Substitutions in a minibinder against an SGNH/GDSL hydrolase

The target was an SGNH/GDSL hydrolase family protein from Priestia megaterium.

Target sequence: MSSIPKIPEYKYICFMGDSFTNSDNILFIPKTDAYPYQVQLLVGGKCRARNFGVHGETTSQMLARFSSMTKRGIPTVASIYGATNDARQTIADTITQANLESMIDQSKAAGVSRIILCNIHTTTSPDDNTKYASKRTLIKNIAANKNVVFCDFSTVSLVAADYQSDGYHLKASGLKKLADKFKSVLDAQGWTSVLKG

Starting binder sequence: MSEAEREALEYKAEDLDNQLLIHSGRDPDLEDRLLERLLELAPSVDNIEVRQAILAVLIRFYEELASSGANVDRARSVARRIDEIID

Folding the sequences together gives this model.
Amino acid sequence: MSSIPKIPEYKYICFMGDSFTNSDNILFIPKTDAYPYQVQLLVGGKCRARNFGVHGETTSQMLARFSSMTKRGIPTVASIYGATNDARQTIADTITQANLESMIDQSKAAGVSRIILCNIHTTTSPDDNTKYASKRTLIKNIAANKNVVFCDFSTVSLVAADYQSDGYHLKASGLKKLADKFKSVLDAQGWTSVLKG
Amino acid sequence: MSEAEREALEYKAEDLDNQLLIHSGRDPDLEDRLLERLLELAPSVDNIEVRQAILAVLIRFYEELASSGANVDRARSVARRIDEIID
């Protein structure tokens, strides 16, 4: 019997999310253009992104499967980007808050010491951006109250060419801009060198 | 192959493992399709490190299936495919 191959010793970022994290076959964007992989490329070295995005999910659905993110070990960094589907489905802020806080608490309880909570990026739809406003405030307050790192994607300057034809999902250029923002947050925390290994 | 091509293939294998983790116990048909996509990568890869990464994912998945009495037939199918790749 051949020897079982050894898995290289990588430094993982696990990205919990929805369709904006998952870019695969539903959005016709290869996962290598998704912002998690683009973050892996920007950090380099032993950094590896694990993409736990699932299309269409609310924070309740993300929470229900959240333990999968630590099943292969404790990631060096955990990231959570959700709540757009909560907003679009008019889910109450109190429900969204409880779900996001529970995901953060589960990460801490599992031993994850570096947690990033991401805020909702802009869309071309004024109606969607209005629905996101209370969620964006909520997410900012959660990051402060839970003492986790805040990555505010709402500050990313997205232009019309960055969006798919639906004006909502991003093309590779928009996803790269999210990755650049995420990378700047890692740099500010001094976590880039830890992830690089 | 180039370093960039090798890294992309390793990432694809890792992503298929992540998708298997996400859907474990929830959607066996999707799990089987994801496993088949992973198995399709191995014969076409010349780079030993990429093949070893693919095998590591398959072996971990086999071990999870084998530890459950409810997944015996699926565990045997995965074991057979691992043996084919090793050979």
């Amino acid at each position: 019997m051949s020897s079982i191959p050894k898995i290289p010793e990588y430094k993982y970022i696990c990205f919990m999310g929805d369709s904006f994290t998952n870019s695969d076959n539903i959005l016709f964007i290869p996962k290598t253009d998704a912002y998690p992989y683009q973050v892996q490329l920007l950090v380099g070295g032993k950094c590896r992104a694990r993409n736990f995005g699932v299309h269409g999910e609310t924070t309740s659905q993300m929470l229900a499967r959240f333990s999968s993110m630590t099943k292969r070990g404790i990631p060096t960094v955990a990231s959570i980007y959700g709540a757009t589907n909560d907003a679009r489905q008019t889910i109450a802020d109190t429900i969204t808050q409880a779900n996001l806080e529970s995901m953060i608490d589960q990460s801490k309880a599992a031993g994850v010491s570096r947690i990033i909570l991401c805020n909702i990026h802009t869309t071309t739809s004024p109606d969607d951006n209005t629905k996101y406003a209370s969620k964006r405030t909520l997410i900012k307050n959660i990051a402060a109250n839970k003492n986790v790192v805040f990555c505010d994607f709402s500050t990313v300057s997205l232009v019309a060419a960055d969006y798919q034809s639906d004006g909502y999902h991003l093309k590779a250029s928009g996803l790269k801009k999210l990755a650049d923002k995420f990378k700047s947050v890692l740099d500010a925390q001094g976590w880039t060198s830890v992830l690089k290994g | 192959m180039s370093e960039a091509e090798r890294e992309a293939l390793e990432y694809k294998a890792e992503d298929l493992d992540n998708q298997l983790l996400i859907h474990s116990g929830r959607d066996p048909d999707l799990e089987d399709r994801l496993l088949e996509r992973l198995l399709e990568l191995a014969p076409s890869v010349d780079n030993i490190e990429v093949r070893q990464a693919i095998l590591a994912v398959l072996i971990r998945f086999y071990e999870e299936l084998a530890s459950s009495g409810a997944n015996v037939d699926r565990a045997r199918s995965v074991a057979r495919r691992i043996d084919e790749i090793i050979d």

Every structure and change in binding described here was predicted by computation, and none was confirmed by measurement.

1. We began with Glu7 to Ala, Asn18 to Ser and Gln52 to Glu in the starting binder, our first reference. Glu7 had grazed target Tyr37, Asn18 had rested on target Arg50 and Phe52, and Gln52 had lain against target Pro5. The variant's predicted interaction kept roughly the strength of the reference, which stayed in place. Ala7 brushed target Tyr37 and Gln40, Ser18 retained only Phe52, and Glu52 still met Pro5. A few polar contacts appeared elsewhere, so small gains and losses may have cancelled.

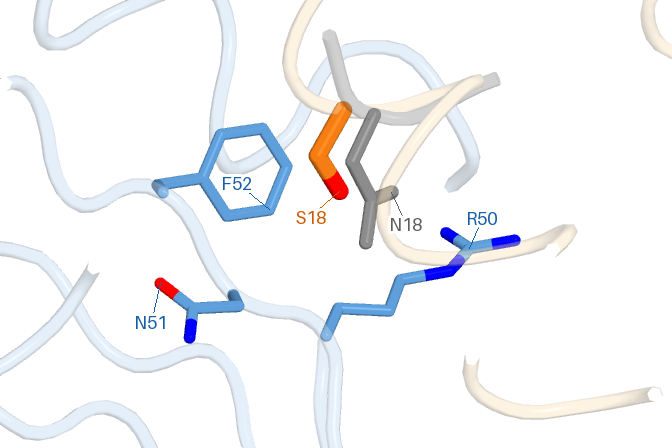
Binder Asn18 to Ser beside target Arg50, Asn51 and Phe52, with the old side chain gray, the new one orange and target residues blue. Here and below, any dashes link polar atoms that lie close in one sampled model; the text goes by what most predictions agree on, which may be fewer bonds.

2. Next came Glu7 to Ile, Asp15 to Ala and Arg76 to His. On the binder's first helix, Glu7 had skimmed target Tyr37 and Asp15 had formed a salt bridge with target Lys31; Arg76, on the fourth helix, had no lasting target contact. Predicted binding was judged better, and this variant became the reference. The binder shifted on the target: Ala15 and binder Lys12 settled against target Pro30, and binder Tyr11 left Lys31 and hydrogen-bonded to target Asn51. Ile7 touched the target only lightly, and His76 stayed clear. A small nonpolar side chain at 15 may have let the helix sit against the proline, although no substitution could be credited alone.

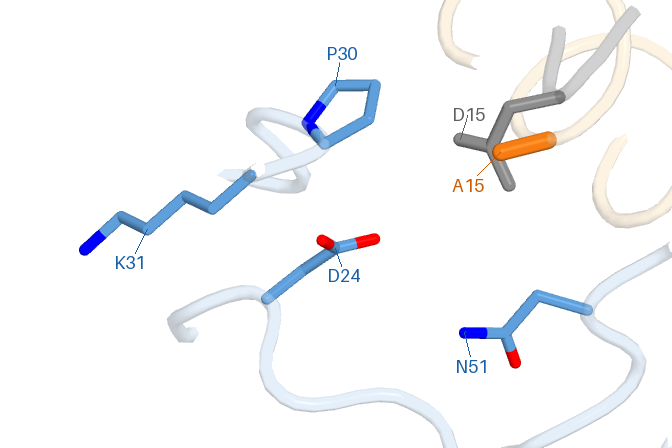
Binder Asp15 to Ala, with target Asp24, Pro30, Lys31 and Asn51.

3. We evaluated Asp83 to Ile, at a fourth-helix position with no steady target contact. This binder was predicted to bind about as strongly as the reference and was not carried forward. Ile83 also stayed away from the target, so its hydrophobic side chain had no partner there.

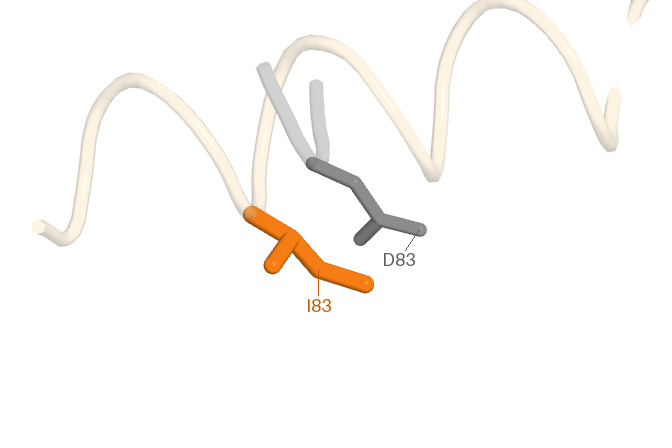
Binder Asp83 to Ile, with no target residue near enough to draw.

4. The next variant combined Leu16 to Phe, Leu30 to Asn and Arg37 to Ser. All three faced one target loop: Leu16 had leaned on its Pro30, Leu30 on its Phe28, and Arg37 on Phe28 and Ile29 while hydrogen-bonding to the Leu27 backbone. In the prediction, this sequence bound far more loosely and was dropped. No reliable bound arrangement emerged, so new contacts could not be read. Short, polar Asn and Ser would plausibly cover this hydrophobic loop poorly, and Phe may have crowded the proline.

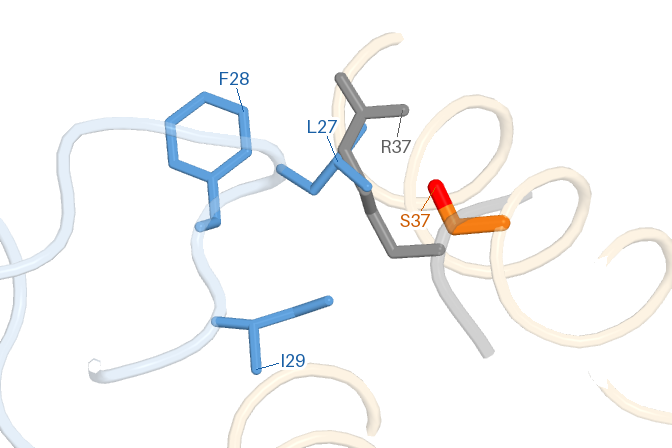
Binder Arg37 to Ser, with target Leu27, Phe28 and Ile29.

5. We then tried Tyr11 to His with Arg60 to Met. Tyr11 had nestled against target Tyr37, Ala49 and Asn51, with a hydrogen bond to the last. Arg60, on the third helix, had lain against target Arg72 despite their shared charge. For this variant we expected binding to be much weaker, and the reference stood. The model could not place it with confidence. Histidine probably lacked the reach and ring surface of tyrosine, though the loss of Arg60 may also have mattered.

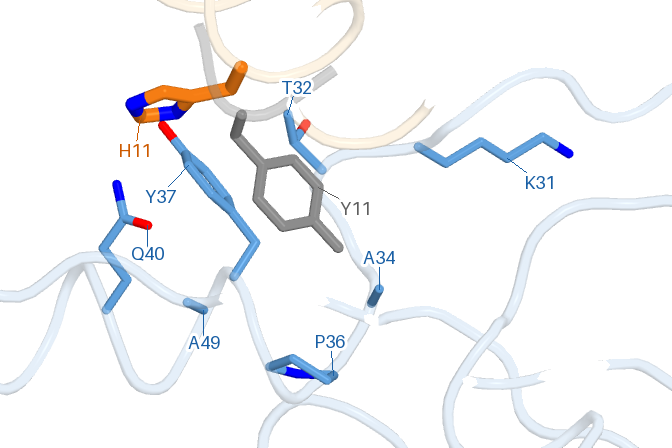
Binder Tyr11 to His, overlaid on the earlier design's pose, with target Lys31, Thr32, Ala34, Pro36, Tyr37, Gln40 and Ala49.

6. Leu21 to Tyr was paired with Arg37 to Lys. Leu21 had fitted against target Ser68, Lys71 and Arg72, while Arg37 had held the target loop from Leu27 to Ile29. The modelled interaction lost a great deal of strength, and neither substitution was kept. Tyr21 touched only Arg72, and Lys37 touched only Ile29, without the backbone hydrogen bond. The rigid ring may have been too bulky for the space that leucine had filled.

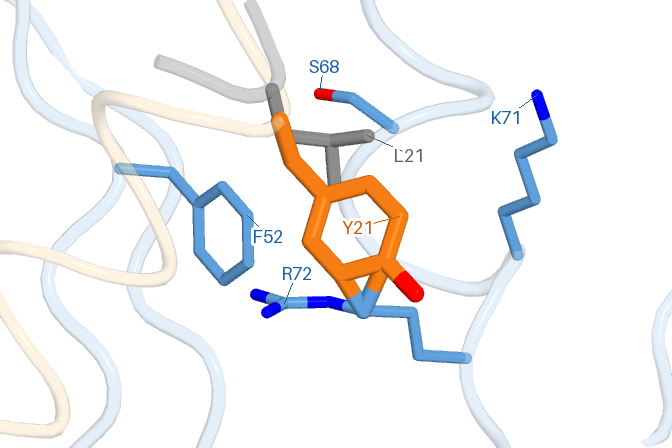
Binder Leu21 to Tyr, with target Phe52, Ser68, Lys71 and Arg72.

7. The following variant carried Ile7 to Tyr and Leu30 to Tyr. Ile7 had just reached target Tyr37, Gln40 and Arg48, and Leu30, on the second helix, had sat on target Phe28. Its computed binding was judged far worse than that of the reference, which we retained. Tyr7 actually made more contact, lying against target Tyr37, Gln40, Leu41 and Arg48 and hydrogen-bonding to the backbone of Gln40 and Cys47. Tyr30, however, lost Phe28 and only grazed target Leu27. That loss may have outweighed the gains, which would fit the earlier result with Asn30, but neither variant changed position 30 alone.

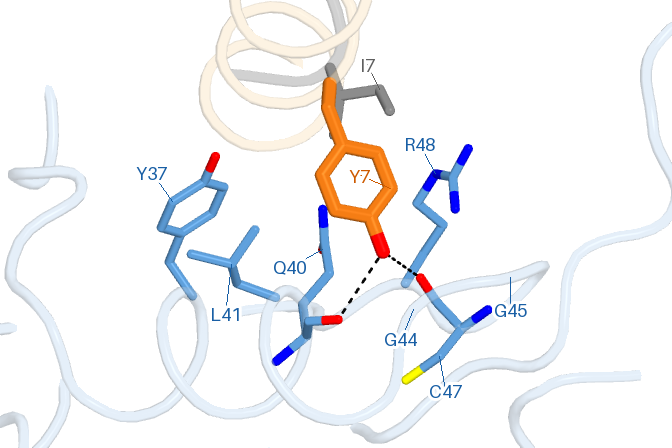
Binder Ile7 to Tyr, with target Tyr37, Gln40, Leu41, Gly44, Gly45, Cys47 and Arg48.

8. We evaluated Asn18 to Ser together with Ser77 to Glu. In this reference, Asn18 had touched target Phe52 and hydrogen-bonded to the backbone of target Asn51, while Ser77 had no regular partner on the target. This binder was predicted to bind more strongly and became the reference. Ser18 kept Phe52 without the hydrogen bond, and Glu77 remained off the interface. Binder Leu21 now reached Phe52, and binder Glu10 engaged target Tyr10 and Arg48. The smaller serine may have let the helix settle closer to Phe52. Yet Ser18 had brought no net gain in variant 1, so the benefit may have depended on the shifted binder or on Glu77.

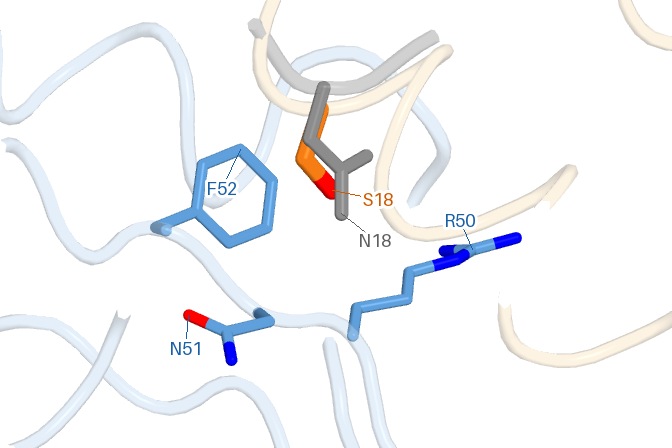
Binder Asn18 to Ser, with target Arg50, Asn51 and Phe52.

9. Then came Ile7 to Val, Leu21 to Asp and Arg37 to Lys. Ile7 had brushed target Tyr37 and Gln40, Leu21 had contacted target Phe52, Lys71 and Arg72, and Arg37 had covered target Phe28 and Ile29. The sequence bound with essentially unchanged tightness in the model, so the reference remained. Val7 stayed peripheral and Lys37 only skimmed Phe28, but Asp21 formed a salt bridge with Lys71, and binder Glu14 gained one with Arg72. Charge pairing on this basic patch may have made up for lost packing. Since Lys37 was tolerated here, Tyr21 became the likelier cause of the drop in variant 6.

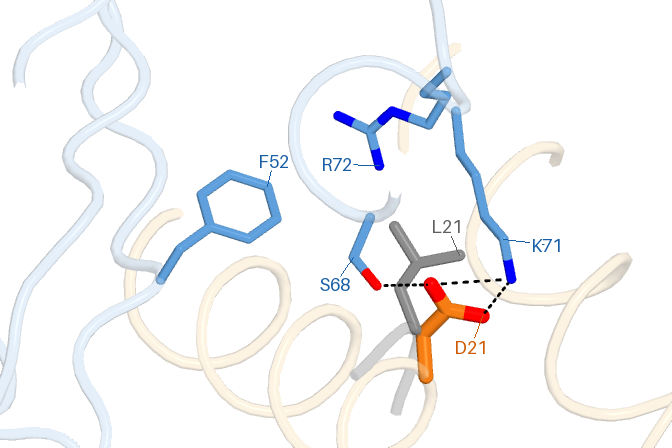
Binder Leu21 to Asp, with target Phe52, Ser68, Lys71 and Arg72.

10. We next made Lys12 to Arg and Arg26 to Phe. Lys12 had rested on target Pro30, and Arg26, in the loop after the first helix, had only just reached target Arg65. For this variant we expected far weaker binding, and it was set aside. No dependable placement on the target was found, and the modest original contacts did not explain so large a loss.

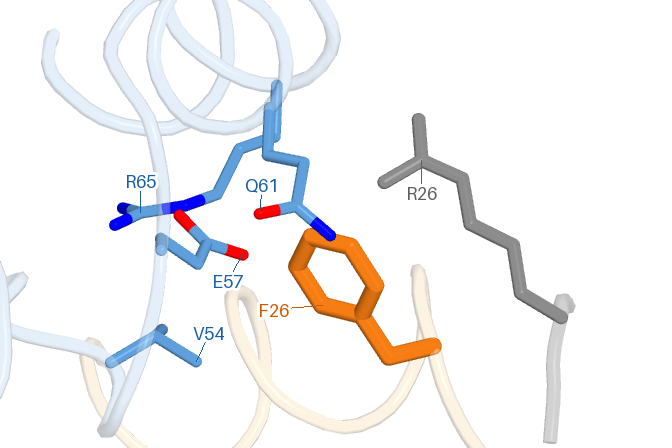
Binder Arg26 to Phe, overlaid on the earlier design's pose, with target Val54, Glu57, Gln61 and Arg65.

11. Ala15 to Arg was tested with Leu34 to Val. Ala15 had sat against target Pro30, and Leu34, on the second helix, against target Phe28. The predicted interaction lost strength, and the reference was kept. Arg15 still touched Pro30 and added a salt bridge to target Asp24 and hydrogen bonds to target Asn22 and the backbone of Asn51 and Gly53. Meanwhile, binder Gln19 traded its bond to Gly53 for one to Asp24, and the shorter Val34 lost Phe28. The new polar bonds may not have repaid the lost packing and the cost of stripping water from arginine.

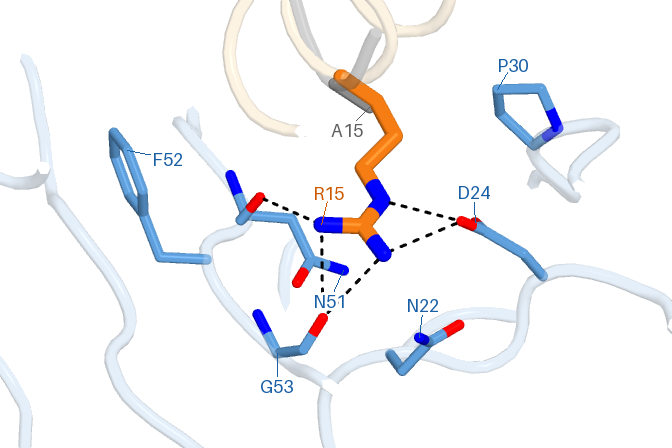
Binder Ala15 to Arg, with target Asn22, Asp24, Pro30, Asn51, Phe52 and Gly53.

12. Glu10 to Ile was made alone. The glutamate, on the first helix, had hydrogen-bonded to target Tyr10 and formed a salt bridge with target Arg48. Computed binding was judged better, and the variant became the reference. Ile10 only brushed those two residues, but binder Ile7 now pressed on target Tyr37 and binder Glu14 hydrogen-bonded to target Tyr12. Binder Arg6 also came near the like-charged Arg48. Polar pairs at an interface edge compete with water and can be worth little, so giving these up may have cheaply allowed neighboring residues to fit better.

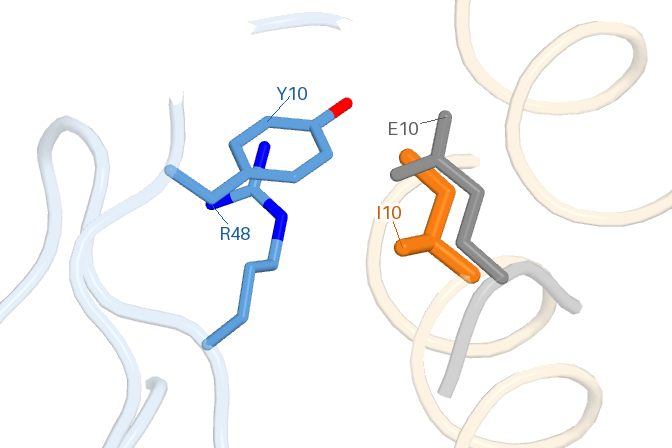
Binder Glu10 to Ile, with target Tyr10 and Arg48.

13. We evaluated Asp83 to Ile again, now in the new reference, where Asp83 still lay off the interface. This binder was predicted to bind more weakly and was discarded. Ile83 found no partner, and its neighbor Ile82 lost contact with target Met1. The effect was presumably indirect, and the contacts did not clearly explain why the same substitution had been neutral before.

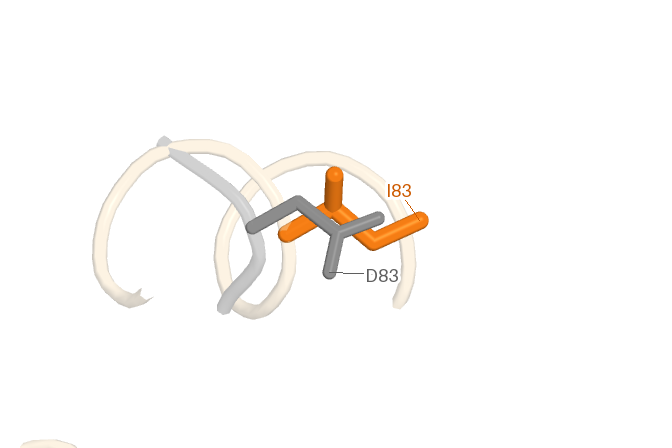
Binder Asp83 to Ile, with no target residue close enough to show.

14. Another variant combined Glu14 to His, Leu20 to His and Ser67 to Ala. Glu14 had made a salt bridge with target Arg50 and a hydrogen bond with target Tyr12; the other two had no consistent target contact. The sequence was predicted to bind much more loosely and went no further. Its position on the target was too uncertain to inspect. Removing an acid from beside a basic surface was one plausible cause, and disturbing the binder's own fold at Leu20 was another.

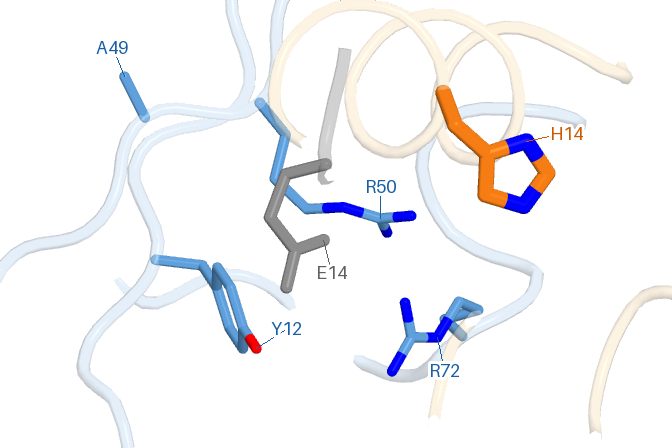
Binder Glu14 to His, overlaid on the earlier design's pose, with target Tyr12, Ala49, Arg50 and Arg72.

15. Asp17 to Glu lengthened a first-helix side chain that had formed a salt bridge with target Arg72. We expected this variant's binding to be on par with that of the reference, which stayed. Glu17 preserved the bridge, suggesting that either acid could serve. Binder Ser18 gained a hydrogen bond to the target Asn51 backbone, while binder Glu14 lost its bridge to Arg50 and some packing on target Met1 and Pro5 disappeared.

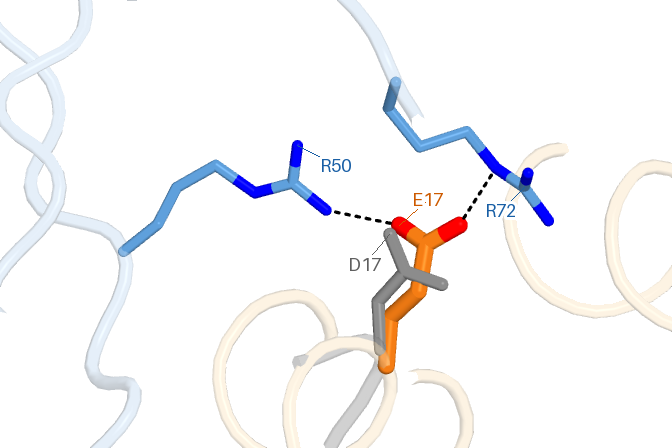
Binder Asp17 to Glu, with target Arg50 and Arg72.

16. We tried Leu21 to Phe with Glu84 to Ala. Leu21 had lain against target Phe52, Lys71 and Arg72, whereas Glu84 had no persistent target contact. The modelled interaction lost strength, and the reference held. Phe21 met target Ser68 and Arg72 but lost Phe52 and Lys71, and Ala84 remained apart from the target. As with tyrosine, an aromatic ring seemed to fit this site poorly, although neither ring was tested alone.

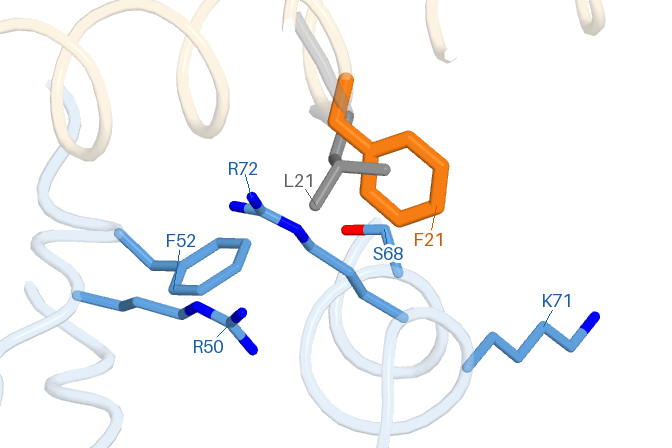
Binder Leu21 to Phe, with target Arg50, Phe52, Ser68, Lys71 and Arg72.

The best design overall was variant 12, with far better predicted binding than the start and a confidently modelled interface. It carried Glu7 to Ile, Glu10 to Ile, Asp15 to Ala, Asn18 to Ser, Arg76 to His and Ser77 to Glu.

Final binder sequence: MSEAERIALIYKAEALDSQLLIHSGRDPDLEDRLLERLLELAPSVDNIEVRQAILAVLIRFYEELASSGANVDRAHEVARRIDEIID

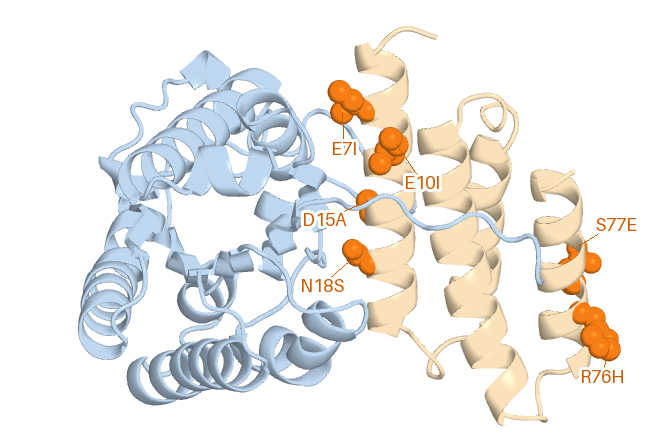
The final complex, with the target pale blue, the binder pale orange and side chains that differ from the start shown as orange spheres.

What the predictions favored was close packing along the binder's first helix. That meant Ile7 and Tyr11 against target Tyr37, a small Ala15 with Lys12 and Leu16 against target Pro30, and Ser18, Leu21 and Ile22 around target Phe52. Isoleucine was preferred to glutamate at binder position 10, the only gain traced to a single substitution. Acids suited the target's basic patch, with Glu14 facing Arg50 and either Asp or Glu at 17 facing Arg72.

On the second helix, the predictions favored leucines at 30 and 34 to cover target Phe28, with a long basic side chain at 37. The third helix lay against the target's N-terminal Met1, Ile4, Pro5 and Ile7, though that packing was little tested.

They argued against aromatic rings at binder position 21, isoleucine at 83, and replacing Tyr11, Glu14 or the leucines on target Phe28, although most of that evidence came from combined substitutions. Extra hydrogen bonds and salt bridges did not rescue predicted binding in the variants that gave up leucine packing on Phe28.